# Fitting an antibody to a DUF4183 domain protein: which side chains suit the surface?

The binder covers a compact patch of its target: a strand, the polar loop after it, the strand beyond, and the start of a short helix, with a second loop at the edge. The target is a DUF4183 domain-containing protein from Peribacillus, and the binder is an antibody Fv. Every effect on binding described here comes from a structure prediction model, not from a laboratory test.

Target sequence: MPKRVVAYEFYAVANGCQRVFVEEDGITDIEKQVIPDPAKVSYMNLFINGVLQPHDNYTVEAGKLTLNTVDAPITGTPIILQTIII

Starting design, heavy chain then light chain: VH: EVQLVESGGGLVQPGGSLRLSCAASEFNIDEYLMSWVRQAPGKGLEWVSVISFDGSIKYADSVKGRFTISRDSSKNTLYLQMNSLRAEDTAVYYCARIRLNGGFGYWGQGTLVTVSS VL: DIQMTQPPSPLFASVGDRVTITCRASQSISNFLAWYQQKPGKAPKLLIYKASNLRSGVPSRFSGSGSETEFTLTISSLQPDDFATYYCQQALSAEATFGQGTKVEIK

Modelled complex:
């Protein structure tokens, strides 16, 4: 039987200067943006400009996403953290 | 209530230096983007510099290499070190708090810097 | 660099008028546009963020609209307290840029 999958997304637009994002930074016009405790999800995918990031490139805590990249993403870049519960 | 209080402005000769301070209360400056914005007499607003809560920094081209933004988390205070001052740096300097994409929600009263012989 | 352009200043109006101030961005900024009111000798005051969200405590006669490159601040019925200079600001980039300001003066 196929397993039930639940996916959540945190979506922000980069300002060219910031590598740390909190839930308030998410686009709130659409729906509530949540950065879950990683211990409570099956796994996470981070996309920067549509490109899936290796796990070494970021750190997640409850309510906080930190990018470990050398530079902040350029202005206008979509940042999407997808979290999946199986 | 959130407050921002600038200090350190004054009269200085061209080529001189000043250090501006912005004391923040009722919030932690490490949790927001903090910015300096200036306004020359009779002119519009000009963004000067920003520091994000991860320590990343940007400067306006007109001040790069001369101005340095910094903060002291233990004093909850933002700084602007201004070196090699020029007449065109004459302005009221405001410190302001921002959140990603949200504009400048809180401003200090401003401190006047006059660069004149 | 994102350039913000406002119409020529001043804009003359009478109490009770509907006042419209426009702002144009040199490239798309989505809805990340803020409006400020400033009176002489005072710091700017944030009125509207993300193009259309009225800040708490700002009178409901103020409204904002627009997206991408063209934005409008509207004062539905101008009050004496509304004679001031109004600035738009793109909030997409951390390297903020402001329009040159539009001064609303008594006719």
């Amino acid at each position: 039987m196929p397993k039930r999958v639940v996916a959540y997304e945190f979506y922000a637009v980069a300002n060219g200067c910031q590598r740390v994002f909190v839930e308030e930074d998410g686009i709130t016009d659409i729906e509530k943006q949540v950065i879950p405790d990683p211990a409570k999800v099956s796994y996470m995918n981070l996309f920067i400009n549509g490109v899936l990031q290796p796990h070494d490139n970021y750190t997640v805590e409850a309510g906080k996403l930190t990018l470990n990249t050398v530079d902040a993403p350029i202005t206008g870049t979509p940042i999407i953290l997808q979290t999946i519960i199986i | 209530e959130v407050q921002l209080v600038e200090s350190g402005g004054g009269l200085v000769q061209p080529g001189g230096s000043l250090r501006l301070s912005c004391a923040a209360s009722e919030f932690n400056i490490d949790e927001y983007l903090m910015s300096w914005v200036r306004q020359a007499p009779g002119k519009g607003l000009e963004w000067v510099s920003v520091i994000s809560f991860d320590g990343s920094i940007k400067y306006a081209d007109s001040v790069k290499g001369r101005f340095t933004i910094s903060r002291d988390s233990s004093k909850n205070t933002l700084y602007l070190q201004m070196n090699s001052l020029r007449a065109e740096d004459t302005a009221v300097y405001y410190c302001a708090r921002i959140r990603l994409n949200g504009g400048f929600g809180y401003w200090g009263q401003g401190t006047l810097v006059t660069v004149s012989s | 660099d994102i350039q913000m352009t406002q119409p020529p200043s001043p804009l003359f109006a009478s109490v009770g008028d509907r006042v419209t101030i426009t702002c144009r961005a040199s490239q798309s900024i989505s809805n990340f546009l803020a409006w400020y009111q400033q009176k002489p000798g005072k710091a700017p005051k944030l009125l509207i963020y993300k193009a259309s969200n009225l800040r708490s405590g700002v009178p409901s006669r103020f409204s904002g609209s627009g997206s991408e490159t063209e934005f409008t601040l509207t004062i539905s019925s101008l009050q004496p307290d509304d004679f001031a200079t109004y600035y738009c600001q793109q909030a997409l980039s951390a390297e903020a840029t402001f329009g040159q300001g539009t001064k609303v003066e008594i006719k």

Residues are numbered sequentially along each chain, so antibody numbering schemes do not apply.

In the target, the first strand supplies Val13, the loop runs from Asn15 to Arg19, the next strand includes Val20 and Phe21, and the helix offers Glu24 and Asp25. In the starting model, heavy-chain CDR-H2 lay along the loop, with Asp54 paired to the target's Arg19. CDR-H3 reached the helix through Arg99 and Leu100. The light chain covered Val13, Asn15 and Thr75. Each mutant below was compared with the incumbent, meaning the best design up to that point.

## 1. Heavy-chain L33Y

For the L33Y variant, the interface with the target was predicted to bind far worse, so the incumbent stayed. Leu33, in CDR-H1, had only grazed the target's Asn15 and Gln18. The model could not place Tyr33 reliably, so no new contacts can be read. Tyrosine is larger than leucine, and its bulk may have been hard to fit beside this polar loop.

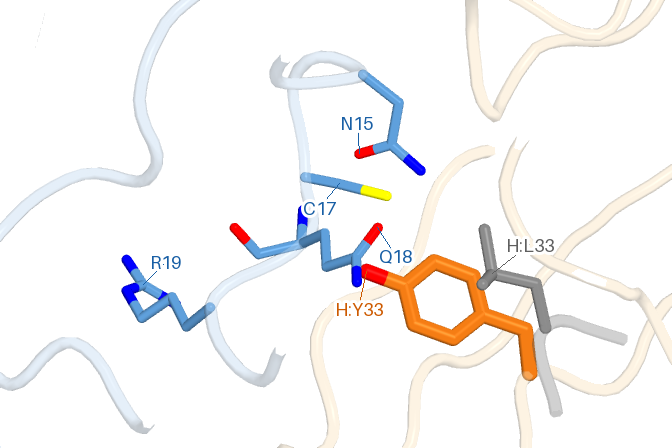
Heavy-chain L33Y, old side chain gray and new one orange, with the target's Asn15, Cys17, Gln18 and Arg19 in blue. Each close-up shows one of several predicted models, with close polar atoms joined by dashes; the discussion ignores those that don't recur across predictions.

## 2. Heavy-chain S52Y

Binding to the target was assessed for the S52Y variant, which was predicted to bind far less strongly than the incumbent. It was not kept. Ser52, in CDR-H2, had hydrogen-bonded to the backbone of the target's Cys17. Tyr52 had no dependable position in the model. A likely reason is size: a small side chain close to the loop gave way to a large aromatic one.

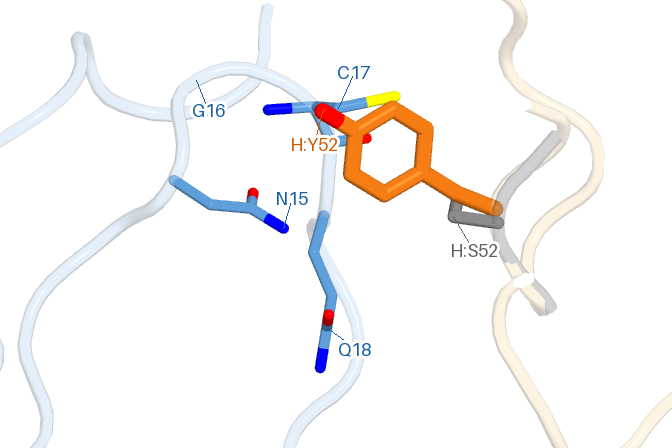
Heavy-chain S52Y laid onto the earlier design's pose, with the target's Asn15, Gly16, Cys17 and Gln18.

## 3. Light-chain F32T, K50E and S93F

As far as binding the target goes, F32T, K50E and S93F together were predicted to be strongly detrimental, and the incumbent stood. Phe32 in CDR-L1 had packed against the target's Val13, and Ser93 in CDR-L3 against Thr75. Lys50 in CDR-L2 had made slight contact with Gly26, Thr28 and Asp29. None of the replacements was placed with confidence. Exchanging Lys50 for an acid near Asp29 may have hurt through charge, but the trio cannot show which substitution mattered most.

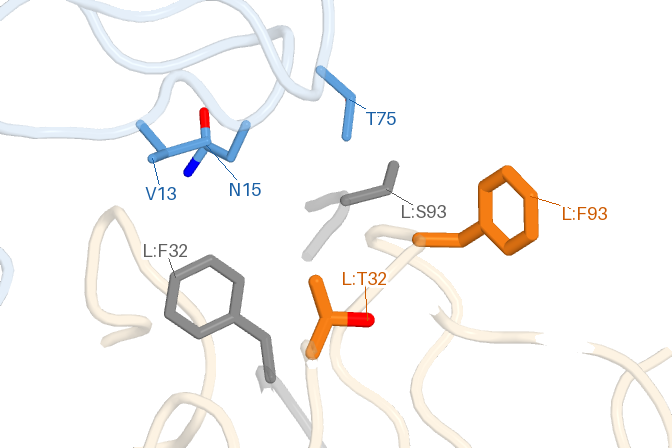
Light-chain S93F and F32T, with the target's Val13, Asn15 and Thr75.

## 4. Heavy-chain N101I

Introducing N101I into the binder was predicted to decrease its affinity for the target greatly, so it was dropped. Asn101, in CDR-H3, had made only a marginal contact with the target's Val13, and Ile101 could not be positioned reliably. So small a contact does not account for so large a loss. Perhaps the polar amide of asparagine mattered in a way the contacts did not capture.

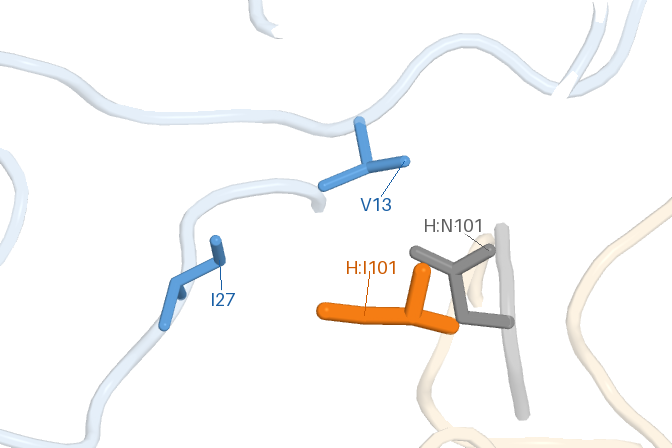
Heavy-chain N101I, with the target's Val13 and Ile27.

## 5. Heavy-chain L33I

L33I / the target: unfavorable, by prediction, though less severely than L33Y. The incumbent kept Leu33. That residue's light touch on the target's Asn15 and Gln18 was replaced by an uncertain placement of Ile33. Leucine and isoleucine are alike in size and greasiness, so bulk cannot be blamed here, and the contacts offer no clear explanation.

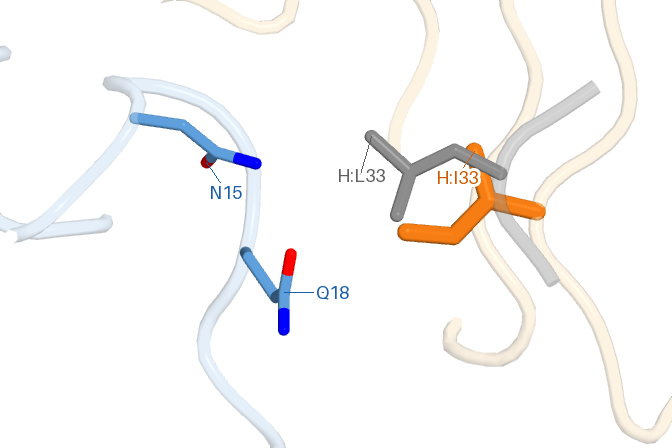
Heavy-chain L33I, with the target's Asn15 and Gln18.

## 6. Heavy-chain S56K

With S56K made, the binder was expected to bind the target about equally well; the incumbent was retained. Ser56, in CDR-H2, had packed on Cys17, hydrogen-bonded to that residue's backbone, and hydrogen-bonded to Arg19. Lys56 gave these up for a salt bridge with the target's Asp71, while heavy-chain Asp54 lost its packing on Val20. The new charge pairing may roughly have paid for the lost contacts.

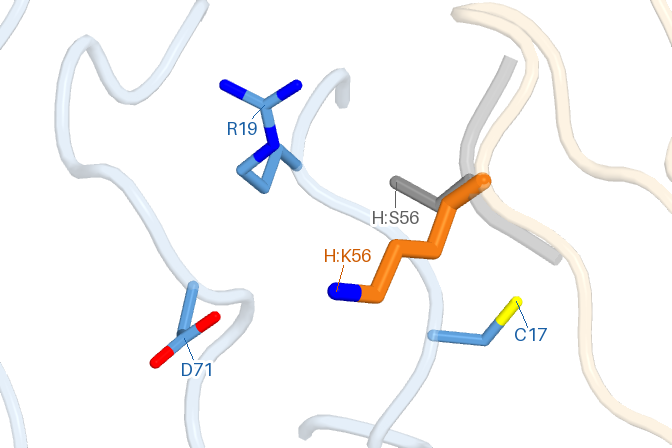
Heavy-chain S56K, with the target's Cys17, Arg19 and Asp71.

## 7. Heavy-chain D54Y

For the D54Y variant, the interface was predicted to bind the target worse, and the incumbent kept its aspartate. Asp54, in CDR-H2, had formed a salt bridge with the target's Arg19, hydrogen-bonded to its backbone, and packed on Arg19 and Val20. The model gave no firm position for Tyr54. Tyrosine carries no negative charge to pair with arginine, which probably contributed to the loss.

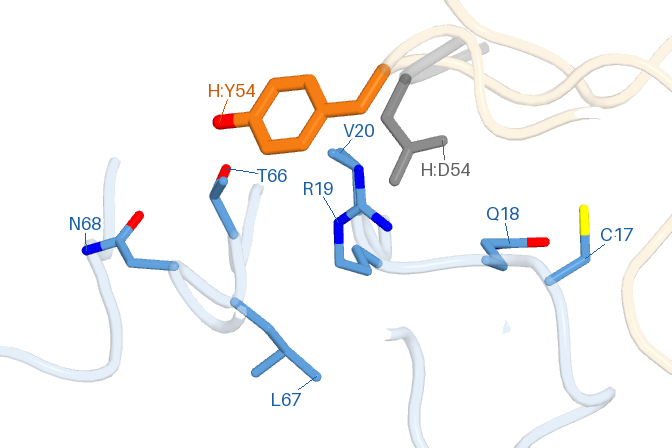
Heavy-chain D54Y, with the target's Cys17, Gln18, Arg19, Val20, Thr66, Leu67 and Asn68.

## 8. Heavy-chain K58Y and N101F with light-chain F32I

Binding to the target was assessed for the K58Y, N101F and F32I variant, and the prediction was that it bound far less strongly than the incumbent. None of the three was kept. Lys58 in CDR-H2 had hydrogen-bonded to the backbone of Gly16 and packed on Cys17. Asn101 had just reached Val13, on which light-chain Phe32 also packed. All three new side chains were poorly resolved. The polar amide at 101 was again lost, as in N101I, but the blame cannot be divided among the substitutions.

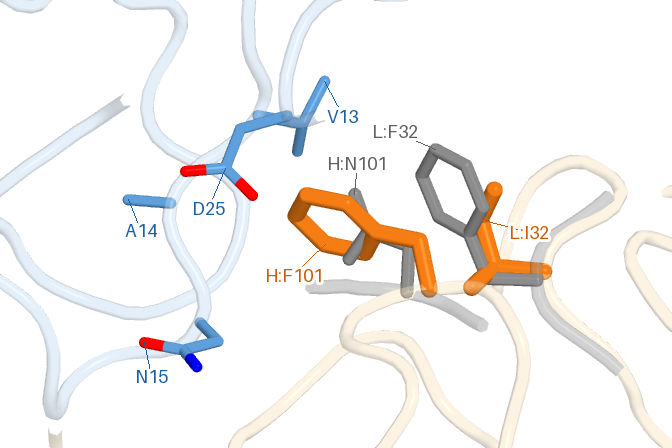
Heavy-chain N101F and light-chain F32I laid onto the earlier design's pose, with the target's Val13, Ala14, Asn15 and Asp25.

## 9. Light-chain S30Q

As far as binding the target goes, S30Q was predicted to be beneficial, and the mutant became the incumbent. Ser30, in CDR-L1, had no lasting contact with the target; Gln30 lightly touched Val13 and Gly76. Its longer side chain may simply have reached farther. Elsewhere, heavy-chain Asp54 stopped packing on Arg19 and Lys58 lost its hydrogen bond to the Gly16 backbone, so the contacts only partly explain the gain.

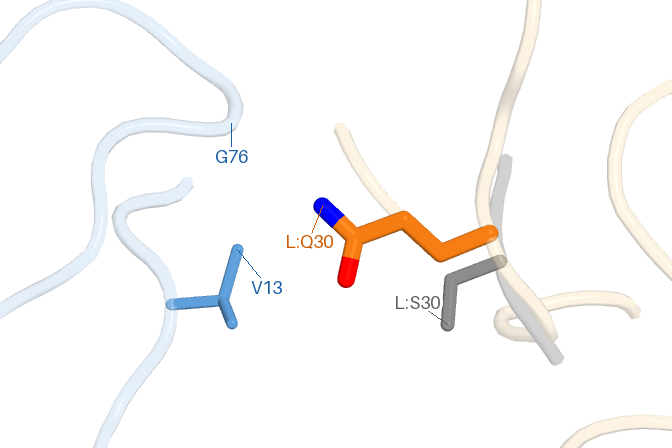
Light-chain S30Q, with the target's Val13 and Gly76.

## 10. Heavy-chain K58H, R99P and L100A

Introducing K58H, R99P and L100A into the binder was predicted to decrease its affinity for the target greatly. The incumbent, with Gln30 in the light chain, stayed. Lys58 had packed on Cys17. In CDR-H3, Arg99 had hydrogen-bonded to the backbone of Glu24, and Leu100 had packed on Asn15, Phe21 and Asp25. No replacement had a trustworthy position. Alanine offers much less greasy surface than leucine, a plausible part of the loss, though the three were never separated.

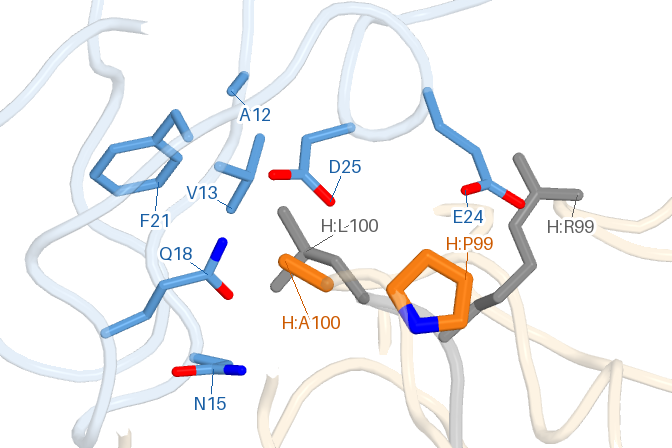
Heavy-chain L100A and R99P, with the target's Ala12, Val13, Asn15, Gln18, Phe21, Glu24 and Asp25.

## 11. Heavy-chain F53Y

F53Y / the target: highly favorable, by prediction, and the substitution was carried forward. Phe53, in CDR-H2, had packed on the target's Val20. Tyr53 kept that packing, added packing on Asp25, and formed a hydrogen bond with Asp25. Heavy-chain Ser52 also gained packing on Gln18. The likely reason is that tyrosine kept the aromatic ring while its hydroxyl gave the acidic residue a polar partner.

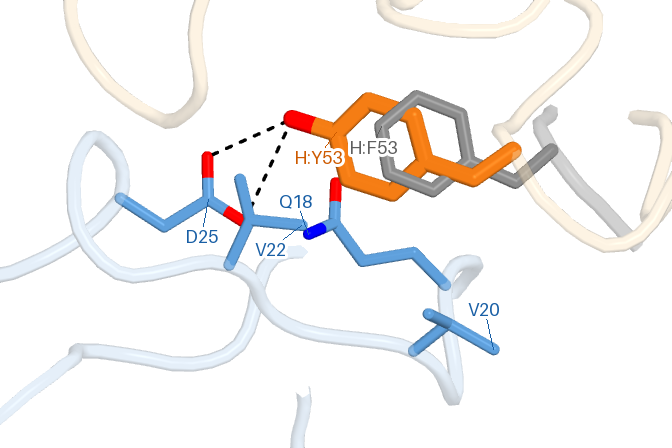
Heavy-chain F53Y, with the target's Gln18, Val20, Val22 and Asp25.

## 12. Heavy-chain S56Y with light-chain Q30L and A94L

With S56Y, Q30L and A94L made, the binder was expected to bind the target far worse, and the incumbent stayed as it was. Ser56 had packed on Cys17, and Gln30 had skimmed Val13 and Gly76. Light-chain Ala94, in CDR-L3, had packed on Asn15 and Cys17 and shared a backbone-to-backbone hydrogen bond with Asn15. The new side chains could not be placed with confidence. Leucine's extra bulk at 94 may have disturbed that close contact, but no single substitution can be held responsible.

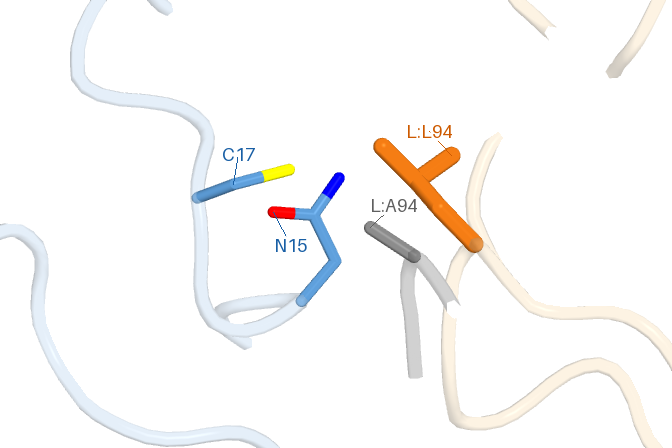
Light-chain A94L, with the target's Asn15 and Cys17.

## 13. Heavy-chain L33N, S56G and I98S

For the L33N, S56G and I98S variant, the interface with the target was predicted to bind better, and all three were carried forward. Leu33 had only brushed Asn15 and Gln18; Asn33 hydrogen-bonded to Gln18, a sensible match between polar side chains. Gly56 kept only a faint contact with Cys17 where Ser56 had packed. Residue 98, in CDR-H3, had no lasting target contact before or after. Tyr53 gained a hydrogen bond to the Val20 backbone but lost its packing on Asp25, while Asp54 packed on Gln18 and hydrogen-bonded to the Arg19 backbone. The gain belongs to the set.

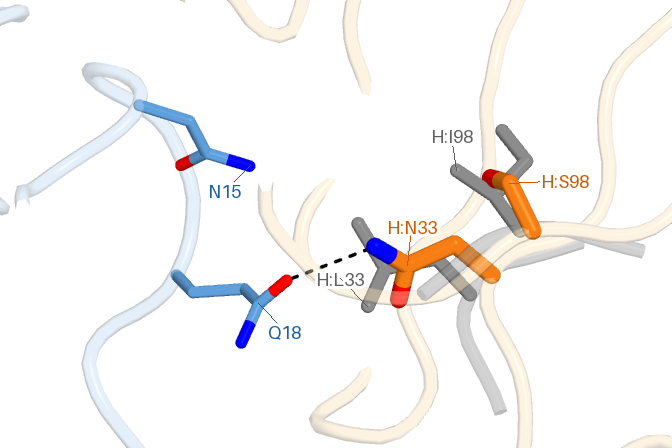
Heavy-chain L33N and I98S, with the target's Asn15 and Gln18.

## 14. Heavy-chain N33Q, D54E and L100H

Binding to the target was assessed for the N33Q, D54E and L100H variant, which was predicted to bind far less strongly than the incumbent. All three were discarded. Gln33 hydrogen-bonded to Asn15 instead of Gln18. Glu54 kept its bond to the Arg19 backbone but lost the one to the Val20 backbone. His100 kept the packing of Leu100 on Asn15, Gln18, Phe21 and Asp25, and added contacts with Val13, Ala14 and Asn15. Elsewhere, Tyr53 lost packing on Val22, and Asn101 lost a hydrogen bond to the Val13 backbone. With so much gained as well as lost, the contacts do not explain the size of the drop.

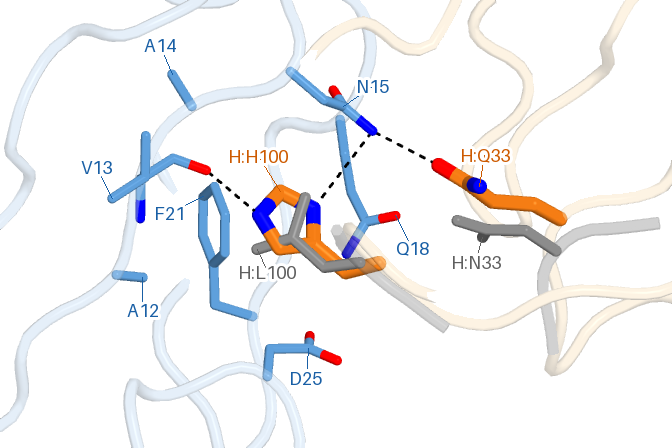
Heavy-chain L100H and N33Q, with the target's Ala12, Val13, Ala14, Asn15, Gln18, Phe21 and Asp25.

## 15. Light-chain L92D

As far as binding the target goes, L92D was predicted to be detrimental, and Leu92 was kept. Both Leu92, in CDR-L3, and Asp92 packed on the target's Thr75. Heavy-chain Asn101, however, lost its hydrogen bond to the Val13 backbone. Placing a charge where a greasy side chain had sat, with no positive partner seen, may also have carried a cost.

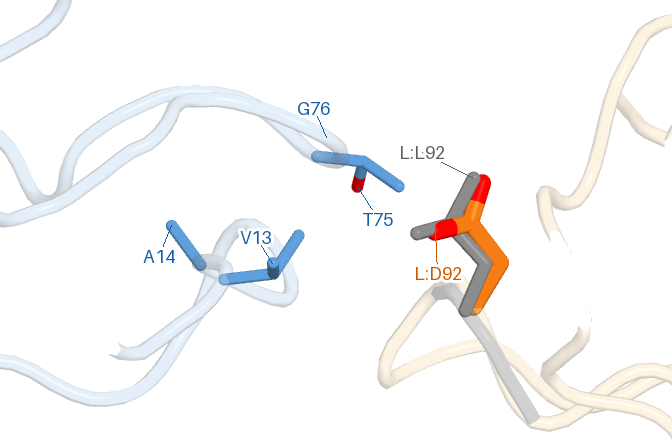
Light-chain L92D, with the target's Val13, Ala14, Thr75 and Gly76.

## The best design, and what this target wants

The best design was the mutant from trial 13, carrying heavy-chain L33N, F53Y, S56G and I98S with light-chain S30Q. It was predicted to bind far better than the starting design.

Final design, heavy chain then light chain: VH: EVQLVESGGGLVQPGGSLRLSCAASEFNIDEYNMSWVRQAPGKGLEWVSVISYDGGIKYADSVKGRFTISRDSSKNTLYLQMNSLRAEDTAVYYCARSRLNGGFGYWGQGTLVTVSS VL: DIQMTQPPSPLFASVGDRVTITCRASQSIQNFLAWYQQKPGKAPKLLIYKASNLRSGVPSRFSGSGSETEFTLTISSLQPDDFATYYCQQALSAEATFGQGTKVEIK

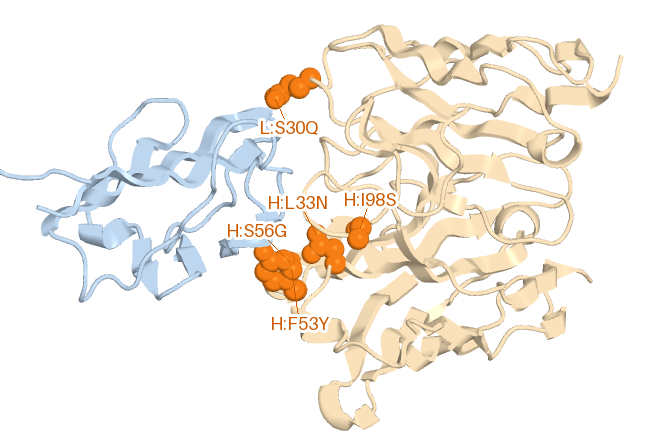
The whole final complex, target pale blue and binder pale orange, with the side chains that differ from the start as orange spheres.

The predictions favored an aromatic side chain with a hydroxyl at heavy-chain 53, where tyrosine could pack on Val20 and hydrogen-bond to Asp25. This is the clearest lesson, since F53Y was tested alone. Aspartate suited heavy-chain 54, beside Arg19 and Val20: tyrosine was worse there, and glutamate failed only in company. At heavy-chain 33, tyrosine and isoleucine each lost ground alone, while asparagine, able to bond with Gln18, came in with a winning set.

Small serine was favored at heavy-chain 52 over tyrosine, and asparagine at 101 over isoleucine. Heavy-chain 56 was more forgiving: lysine changed little, and glycine was accepted within the winning set. Leu100, packed on Phe21 and its neighbors, was best left alone, as were Arg99 near Glu24 and Lys58 near Cys17, although their replacements were tried only in groups.

On the light chain, glutamine at 30 helped modestly, and leucine at 92 was preferred to aspartate beside Thr75. Phe32 against Val13 and compact Ala94 against Asn15 and Cys17 also looked worth keeping, with the same doubt about grouped changes. Overall, the predictions advise against bulky side chains pressed onto the Asn15 to Arg19 loop and against giving up the acid at 54. They also caution that new contacts alone do not promise a better binder.